Engineer: What surface of the target does the binder cover?

Analyst: The target is an endonuclease domain-containing protein. The binder, a nanobody, covers two helical stretches and the adjoining loops, where hydrophobic side chains lie among charged residues and glycines. All structures and effects on binding described here come from a prediction model, not from laboratory measurement.

Engineer: Here are the sequences, each numbered sequentially rather than by an antibody scheme.

Target: MASNEFGAATARESTHNRARRLRRGMTHPERLLWSVLRNRGLGGLKFRRQCPIGSYVVDFYCHERRLVVEVDGESHEGQEKKDARRQEFLQEFGYQVFRVTNDEVLSNLEGVALGIAKAAGVMV

Starting binder: QVQLVESGGGVVQPGRSLRLSCAASGSVGSLFNMGWYRQAPGKQRELVASIFVLVDVTNYADSVKGRFTISRDNSKNTMYLQMNSLKPEDTAVYYCYAKYISRNPSGYYSAADYWGQGTQVTVSS

Predicted complex (target, then binder):
Amino acid sequence: MASNEFGAATARESTHNRARRLRRGMTHPERLLWSVLRNRGLGGLKFRRQCPIGSYVVDFYCHERRLVVEVDGESHEGQEKKDARRQEFLQEFGYQVFRVTNDEVLSNLEGVALGIAKAAGVMV
Amino acid sequence: QVQLVESGGGVVQPGRSLRLSCAASGSVGSLFNMGWYRQAPGKQRELVASIFVLVDVTNYADSVKGRFTISRDNSKNTMYLQMNSLKPEDTAVYYCYAKYISRNPSGYYSAADYWGQGTQVTVSS
Repeated sequence: MASNEFGAATARESTHNRARRLRRGMTHPERLLWSVLRNRGLGGLKFRRQCPIGSYVVDFYCHERRLVVEVDGESHEGQEKKDARRQEFLQEFGYQVFRVTNDEVLSNLEGVALGIAKAAGVMV
Repeated sequence: QVQLVESGGGVVQPGRSLRLSCAASGSVGSLFNMGWYRQAPGKQRELVASIFVLVDVTNYADSVKGRFTISRDNSKNTMYLQMNSLKPEDTAVYYCYAKYISRNPSGYYSAADYWGQGTQVTVSS
């Protein structure tokens, strides 16, 4: 029973994750960060939003650099364990993860952009 | 509000050069990214060259590396694309592009994209 949910989750999770994302839409901080990343706005890198990777849908992904960018909307409640498993999964499969908070995006956008650029190897 | 105006397009033979200019007027915040895109009939718009202003890093599409050079003259608020060794495959409408970020009085950021009207470049034998 439990293994069936893992085995079936890859196909169903991809469909459910996409449907859930379409129904929710991006948050305001996510839209702001996307406005900086879109149209190759950060160092000419191509970012995709709402990209499925395994059973997860990540906020932003750059394939060329295997870089995931996550905007953390949840504080420090029970979400930390889910976030740790998500990050461990992504790192185990060779993805670099750069995490920022909603407030950092809203109030320190240039600093967030510099951090992403450094993580992506755009700046020396 | 920002307006971008391209110039320098035209019809040239293969192997020749053109220099595109993009003059910017107006301002709403800080320039974050600037560059050139192009679109051939029936194809998607693609990045040609850009400058990531925050760290002054240039980027080029593989198809134009070594032939095209992006530059800017801050004193004239103008960006250029030098296009050398032009090929028929470079035929497209070329658009100037700029992304600005600004900060409201509360300290929160916003960003906006601006596009020029486009200038036709035709490379034909």

Each mutant is compared with the baseline, the best design so far. What does S30K in the binder's CDR1 do?

Analyst: It is predicted to be helpful and joins the baseline. Serine has no lasting contact with the target, whereas lysine lies against the target's helical E110 and forms a salt bridge. Its length and positive charge probably both suit that glutamate.

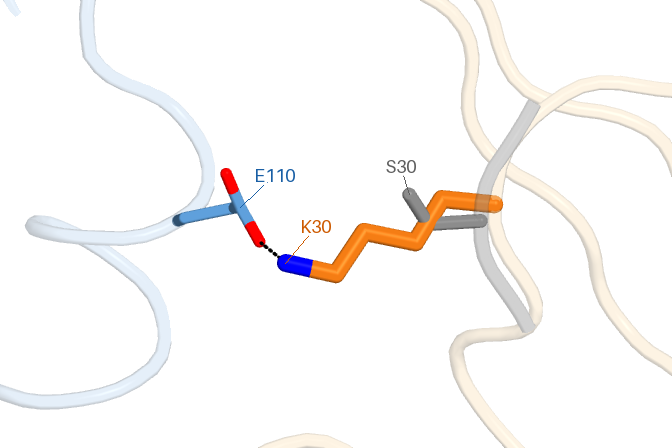
S30K beside target E110, with the old side chain gray, the new one orange and target residues blue. The close-ups each come from a single predicted structure, whose polar contacts are dashed; the text goes by what most predictions agree on, which may be fewer bonds.

Engineer: What about Y108R in CDR3?

Analyst: That scores below the baseline. Tyrosine rests on target L106, while arginine finds no stable partner, perhaps because a charged group poorly suits a leucine surface. Binder Y109 also loses a hydrogen bond to target E110.

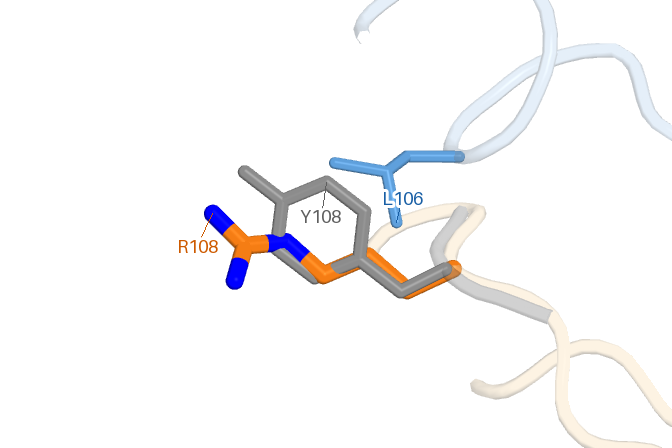
Y108R with target L106.

Engineer: And V57L in CDR2?

Analyst: It is predicted to be harmful. Leucine presses against target V122, which valine only grazes, and some contacts appear elsewhere. However, binder K30 loses its packing against target E110, and binder F52 leaves target G43 and A117. The extra bulk may unsettle the surrounding fit.

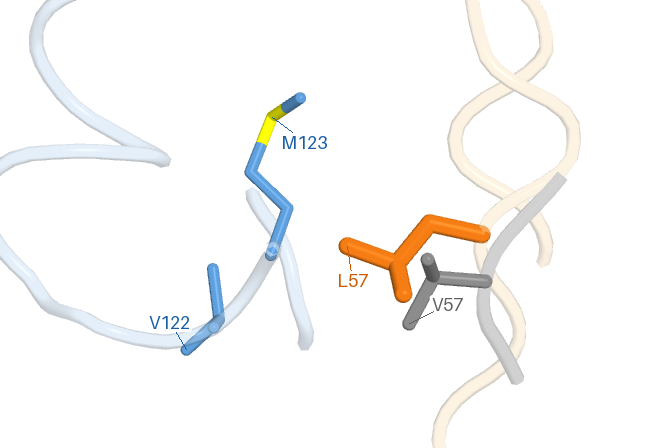
V57L near target V122 and M123.

Engineer: How does K99E in CDR3 fare?

Analyst: It scores far below the baseline. Lysine touches target S35 and V36 and hydrogen-bonds to the S35 backbone, despite sitting near the positive target R38. Glutamate keeps only the V36 contact. Reversing the charge looks attractive, but glutamate cannot donate that hydrogen bond, which may matter more.

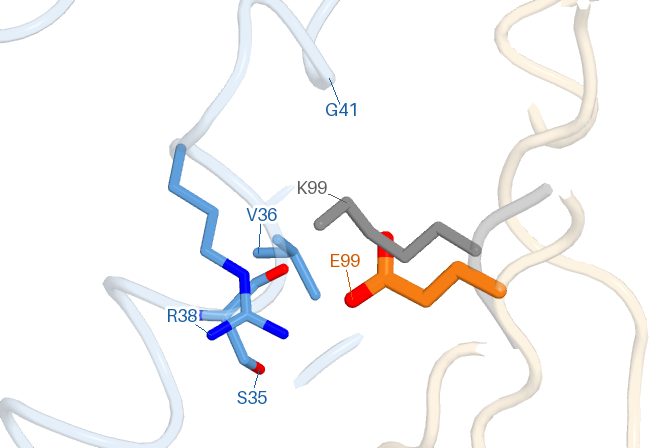
K99E among target S35, V36, R38 and G41.

Engineer: What happens with Y109F, also in CDR3?

Analyst: The substitution is predicted to be harmful. Phenylalanine keeps the backbone hydrogen bond with target L106 and still lies along target S107, N108 and L109, but loses both packing and a hydrogen bond with target E110. Only the hydroxyl is removed, so that group appears useful here.

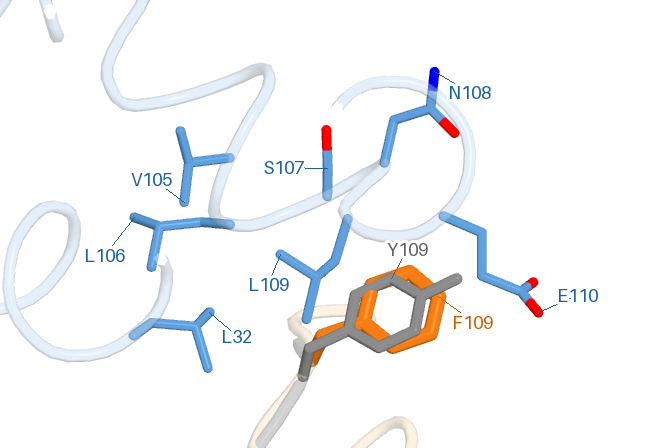
Y109F with target L32 and V105 through E110.

Engineer: What does Y108M do?

Analyst: This mutant scores below the baseline. Methionine gives up tyrosine's contact with target L106 and merely brushes target H28, while other contacts come and go. Since arginine also falls short, the ring may fit better than a flexible chain, whether charged or hydrophobic.

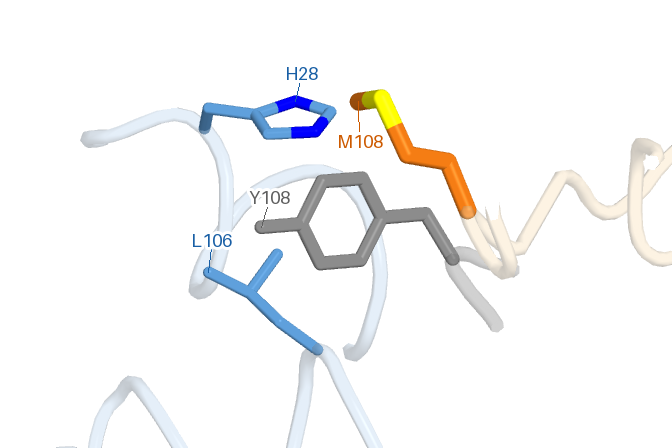
Y108M with target H28 and L106.

Engineer: And K30H?

Analyst: It is predicted to be very harmful. Histidine, shorter and mostly uncharged, hardly reaches target E110, so lysine's packing and salt bridge disappear. That may contribute, though it need not account for so large a drop.

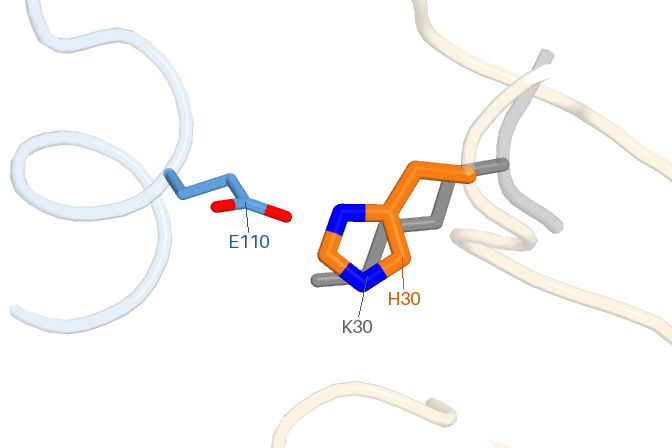
K30H beside target E110.

Engineer: How about D113Y in CDR3?

Analyst: The mutant scores far below the baseline. Aspartate forms a salt bridge with target R38 and a hydrogen bond with target N39. With tyrosine, the model cannot place the binder reliably, so its contacts are unknown. A bulky neutral ring plausibly misfits this polar spot.

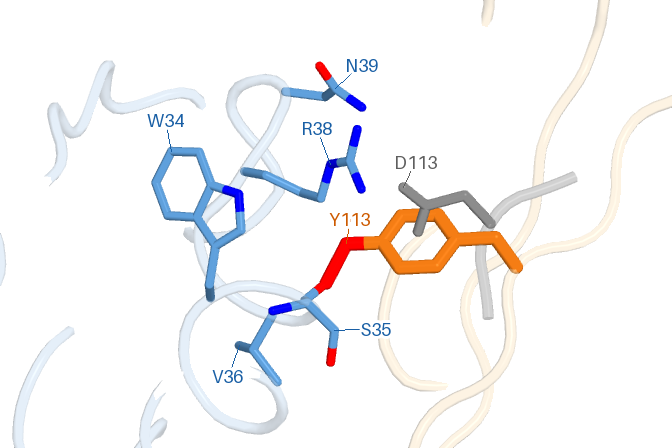
D113Y with target W34, S35, V36, R38 and N39.

Engineer: What comes of N33T in CDR1?

Analyst: It scores above the baseline and is carried forward with S30K. Asparagine rests against target G41, and threonine adds a hydrogen bond to that glycine's backbone. A short hydroxyl side chain seems well suited to the exposed loop. CDR3 contacts shift too: binder A111 meets target S35, while binder Y108 and Y109 lose contacts with target L106, so those appear dispensable in this setting.

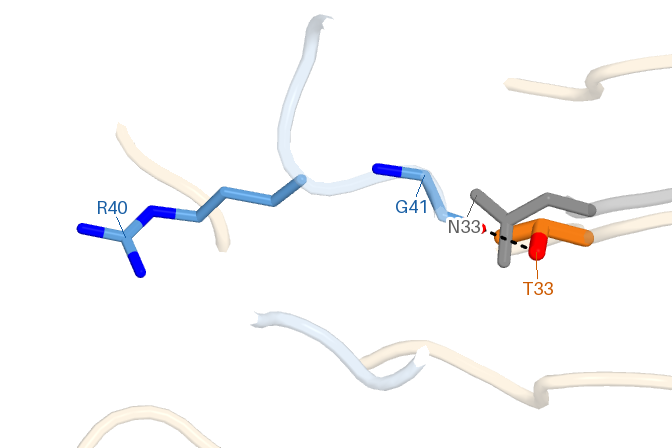
N33T next to target R40 and G41.

Engineer: What about K30N?

Analyst: It is predicted to be harmless, without any gain, so lysine stays. Asparagine loses the salt bridge and only skims target E110, much as histidine does. The salt bridge alone therefore cannot explain the difference between them. The baseline now includes binder T33, which might make this position more forgiving.

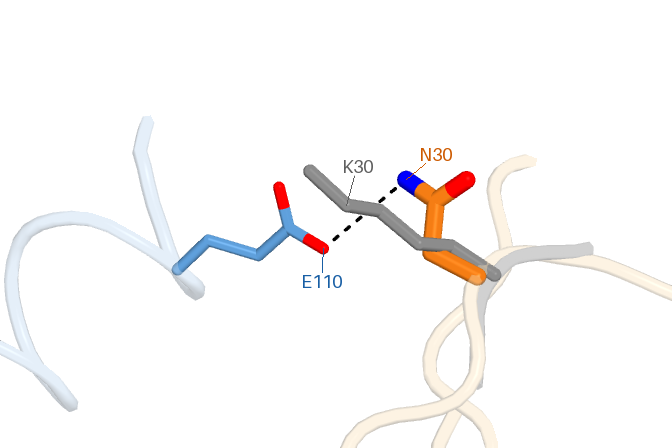
K30N beside target E110.

Engineer: And R103M in CDR3?

Analyst: It scores level with the baseline and is not kept. Arginine has only a glancing contact with target S107, and methionine has no persistent one, so there seems little to lose. Binder Y108 and Y109 regain their contacts with target L106, to no evident benefit.

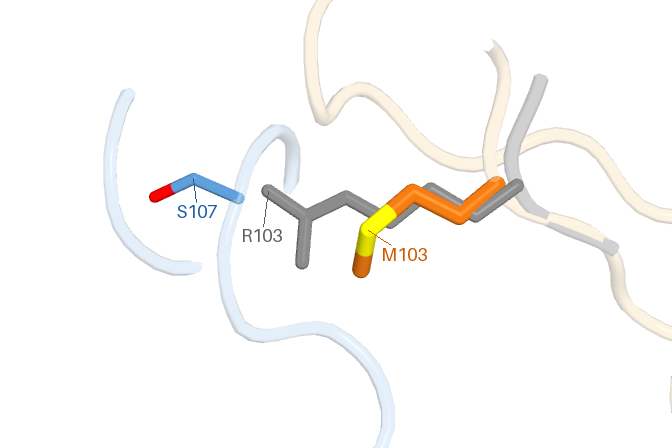
R103M near target S107.

Engineer: What does L54N in CDR2 do?

Analyst: This one is predicted to be harmful. Leucine sits against target L114, whereas asparagine hydrogen-bonds to target E110 instead. Binder F32 shifts from target V36 toward L42, E110 and L114, and binder T33 loses its hold on target G41. The new polar bond apparently cannot repay the lost hydrophobic contact and the rearrangement.

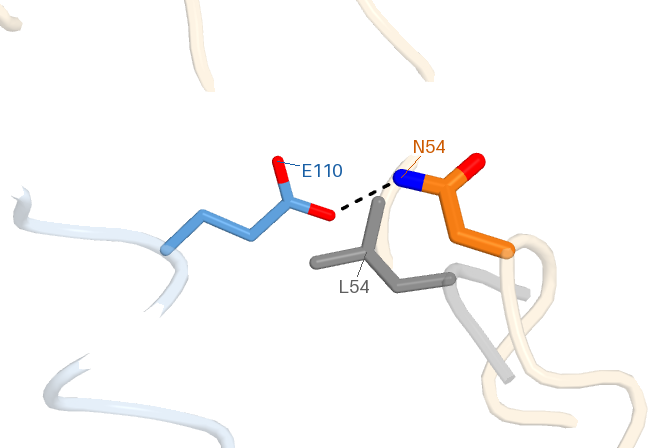
L54N with target E110, the old binder overlaid on the new pose.

Engineer: How does T33S compare?

Analyst: It scores about even with the baseline, which keeps threonine. Serine preserves both the packing on target G41 and the hydrogen bond to its backbone. This suggests that the hydroxyl matters more than threonine's methyl group.

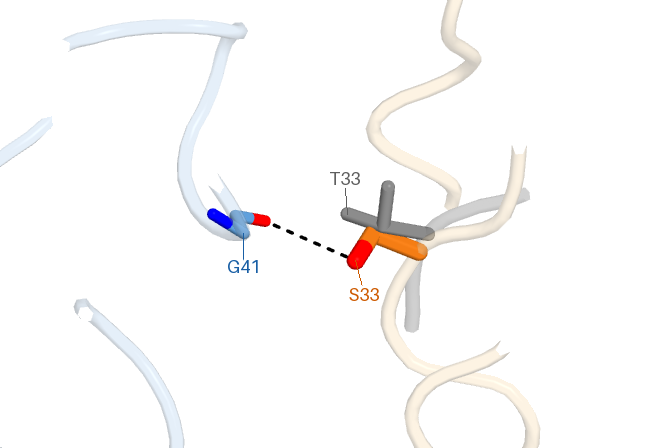
T33S against target G41.

Engineer: And A111V in CDR3?

Analyst: It is predicted to be helpful, joining S30K+N33T in the baseline. Alanine touches target S35, and valine reaches V36 as well, probably filling space against the helix with its extra methyl groups. Binder F32 also gains target L42, and binder Y109 hydrogen-bonds to the backbone of target L109, although binder F52 loses target G43.

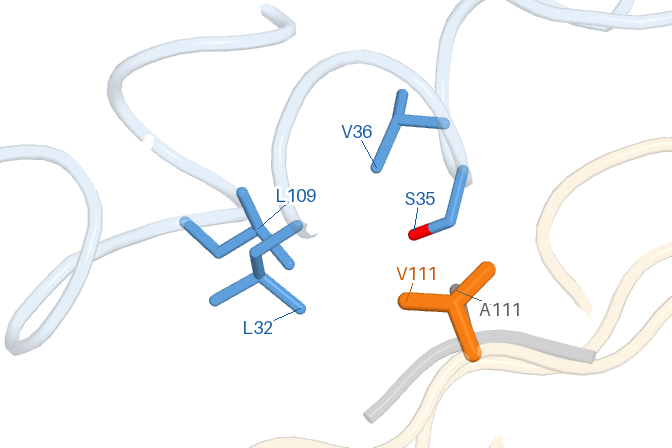
A111V among target L32, S35, V36 and L109.

Engineer: What happens with F52I in CDR2?

Analyst: The substitution is predicted to be harmless, but brings no advantage and is not adopted. Phenylalanine covers target L42 and A117, while isoleucine touches target G43 instead. Binder F32 and V55 both pick up target L114, so hydrophobic neighbors may compensate.

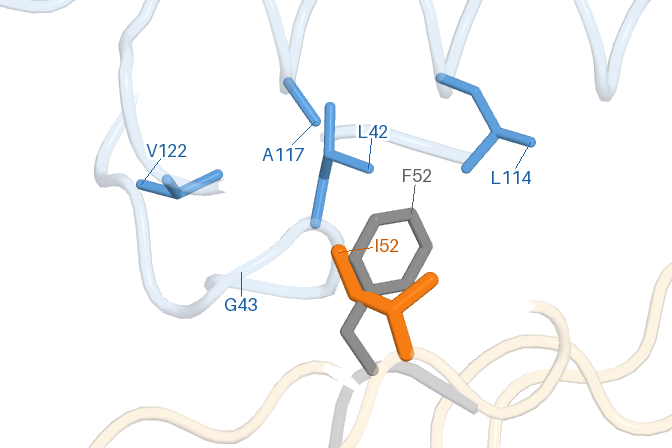
F52I with target L42, G43, L114, A117 and V122.

Engineer: What about S50K in CDR2?

Analyst: It scores far below the baseline. Serine lightly touches target G44, and the lysine mutant has no dependable predicted arrangement. A long, charged side chain may lack room against this loop, but no contacts are available to confirm that.

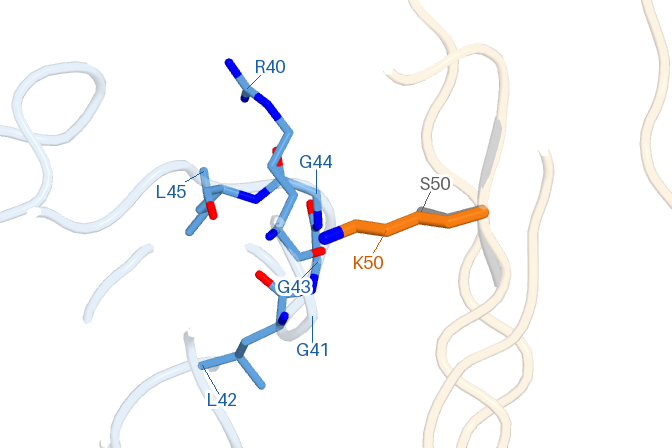
S50K with target R40 through L45, the mutant overlaid on the baseline's pose.

Engineer: How does L54F fare?

Analyst: It is predicted to be neutral, and leucine remains. Phenylalanine keeps the contact with target L114 and extends to target E110, while binder F52 gains target G43 and V122. Retaining hydrophobic contact with L114 may be enough, since the additions bring no clear benefit.

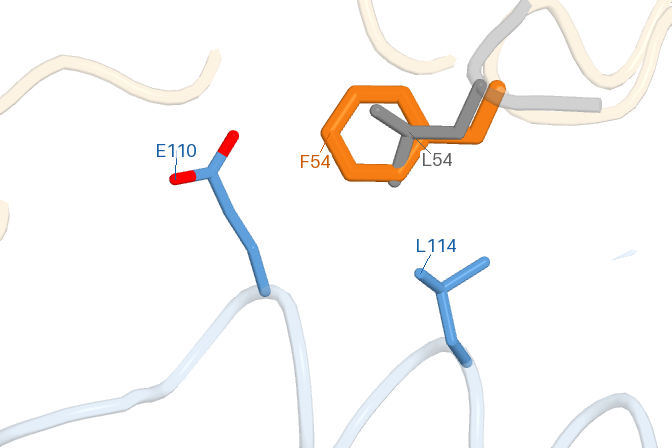
L54F beside target E110 and L114.

Engineer: And L54W?

Analyst: It scores alongside the baseline and is not kept. Tryptophan also adds target E110 to leucine's L114 contact, and binder F52 trades target L42 for V122. With leucine and both aromatics comparable and asparagine lower, hydrophobic character seems to count for more than size here.

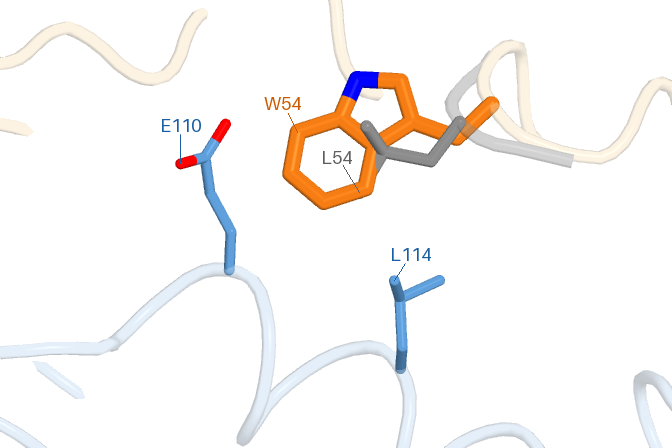
L54W beside target E110 and L114.

Engineer: Which design comes out best overall?

Analyst: S30K+N33T+A111V, which scores far above the starting binder and has a confidently predicted interface.

Final binder: QVQLVESGGGVVQPGRSLRLSCAASGSVGKLFTMGWYRQAPGKQRELVASIFVLVDVTNYADSVKGRFTISRDNSKNTMYLQMNSLKPEDTAVYYCYAKYISRNPSGYYSVADYWGQGTQVTVSS

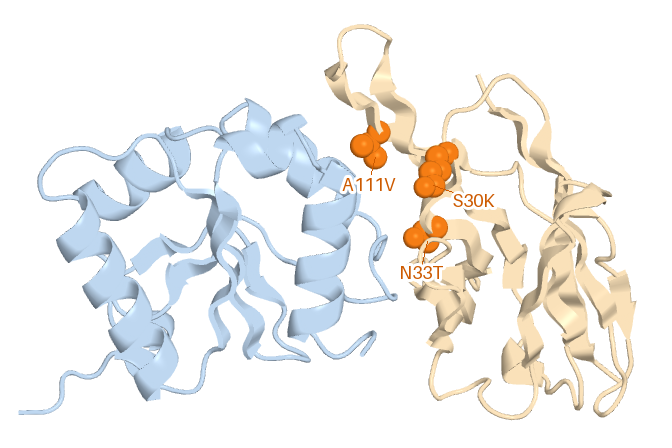
The final complex, with the target pale blue, the binder pale orange and the substituted side chains as orange spheres.

Engineer: So what does this target want from a binder?

Analyst: Around the target's S35 to G44 stretch, the predictions favor closely fitted hydrogen bonding: threonine or serine at binder position 33 for the G41 backbone, lysine at 99 for the S35 and R38 backbones, and aspartate at 113 for R38 and N39. Valine at binder position 111 suits target S35 and V36. The binder's framework also contributes, with Y37 and W115 meeting target N39, though neither is varied.

Along the other helical stretch, they favor tyrosine at binder positions 108 and 109, a hydrophobic residue at 54 for target L114, and lysine at 30 for target E110, although asparagine there is tolerated alongside binder T33. Binder F32 bridges the two regions, position 52 accepts phenylalanine or isoleucine, and 103 accepts arginine or methionine.

On the binder, the predictions argue most strongly against lysine at 50, tyrosine at 113, glutamate at 99 and histidine at 30. They also disfavor leucine at 57, asparagine at 54, arginine or methionine at 108, and removing the hydroxyl at 109. Modest substitutions that add a contact while preserving the surrounding fit are the ones they favor most.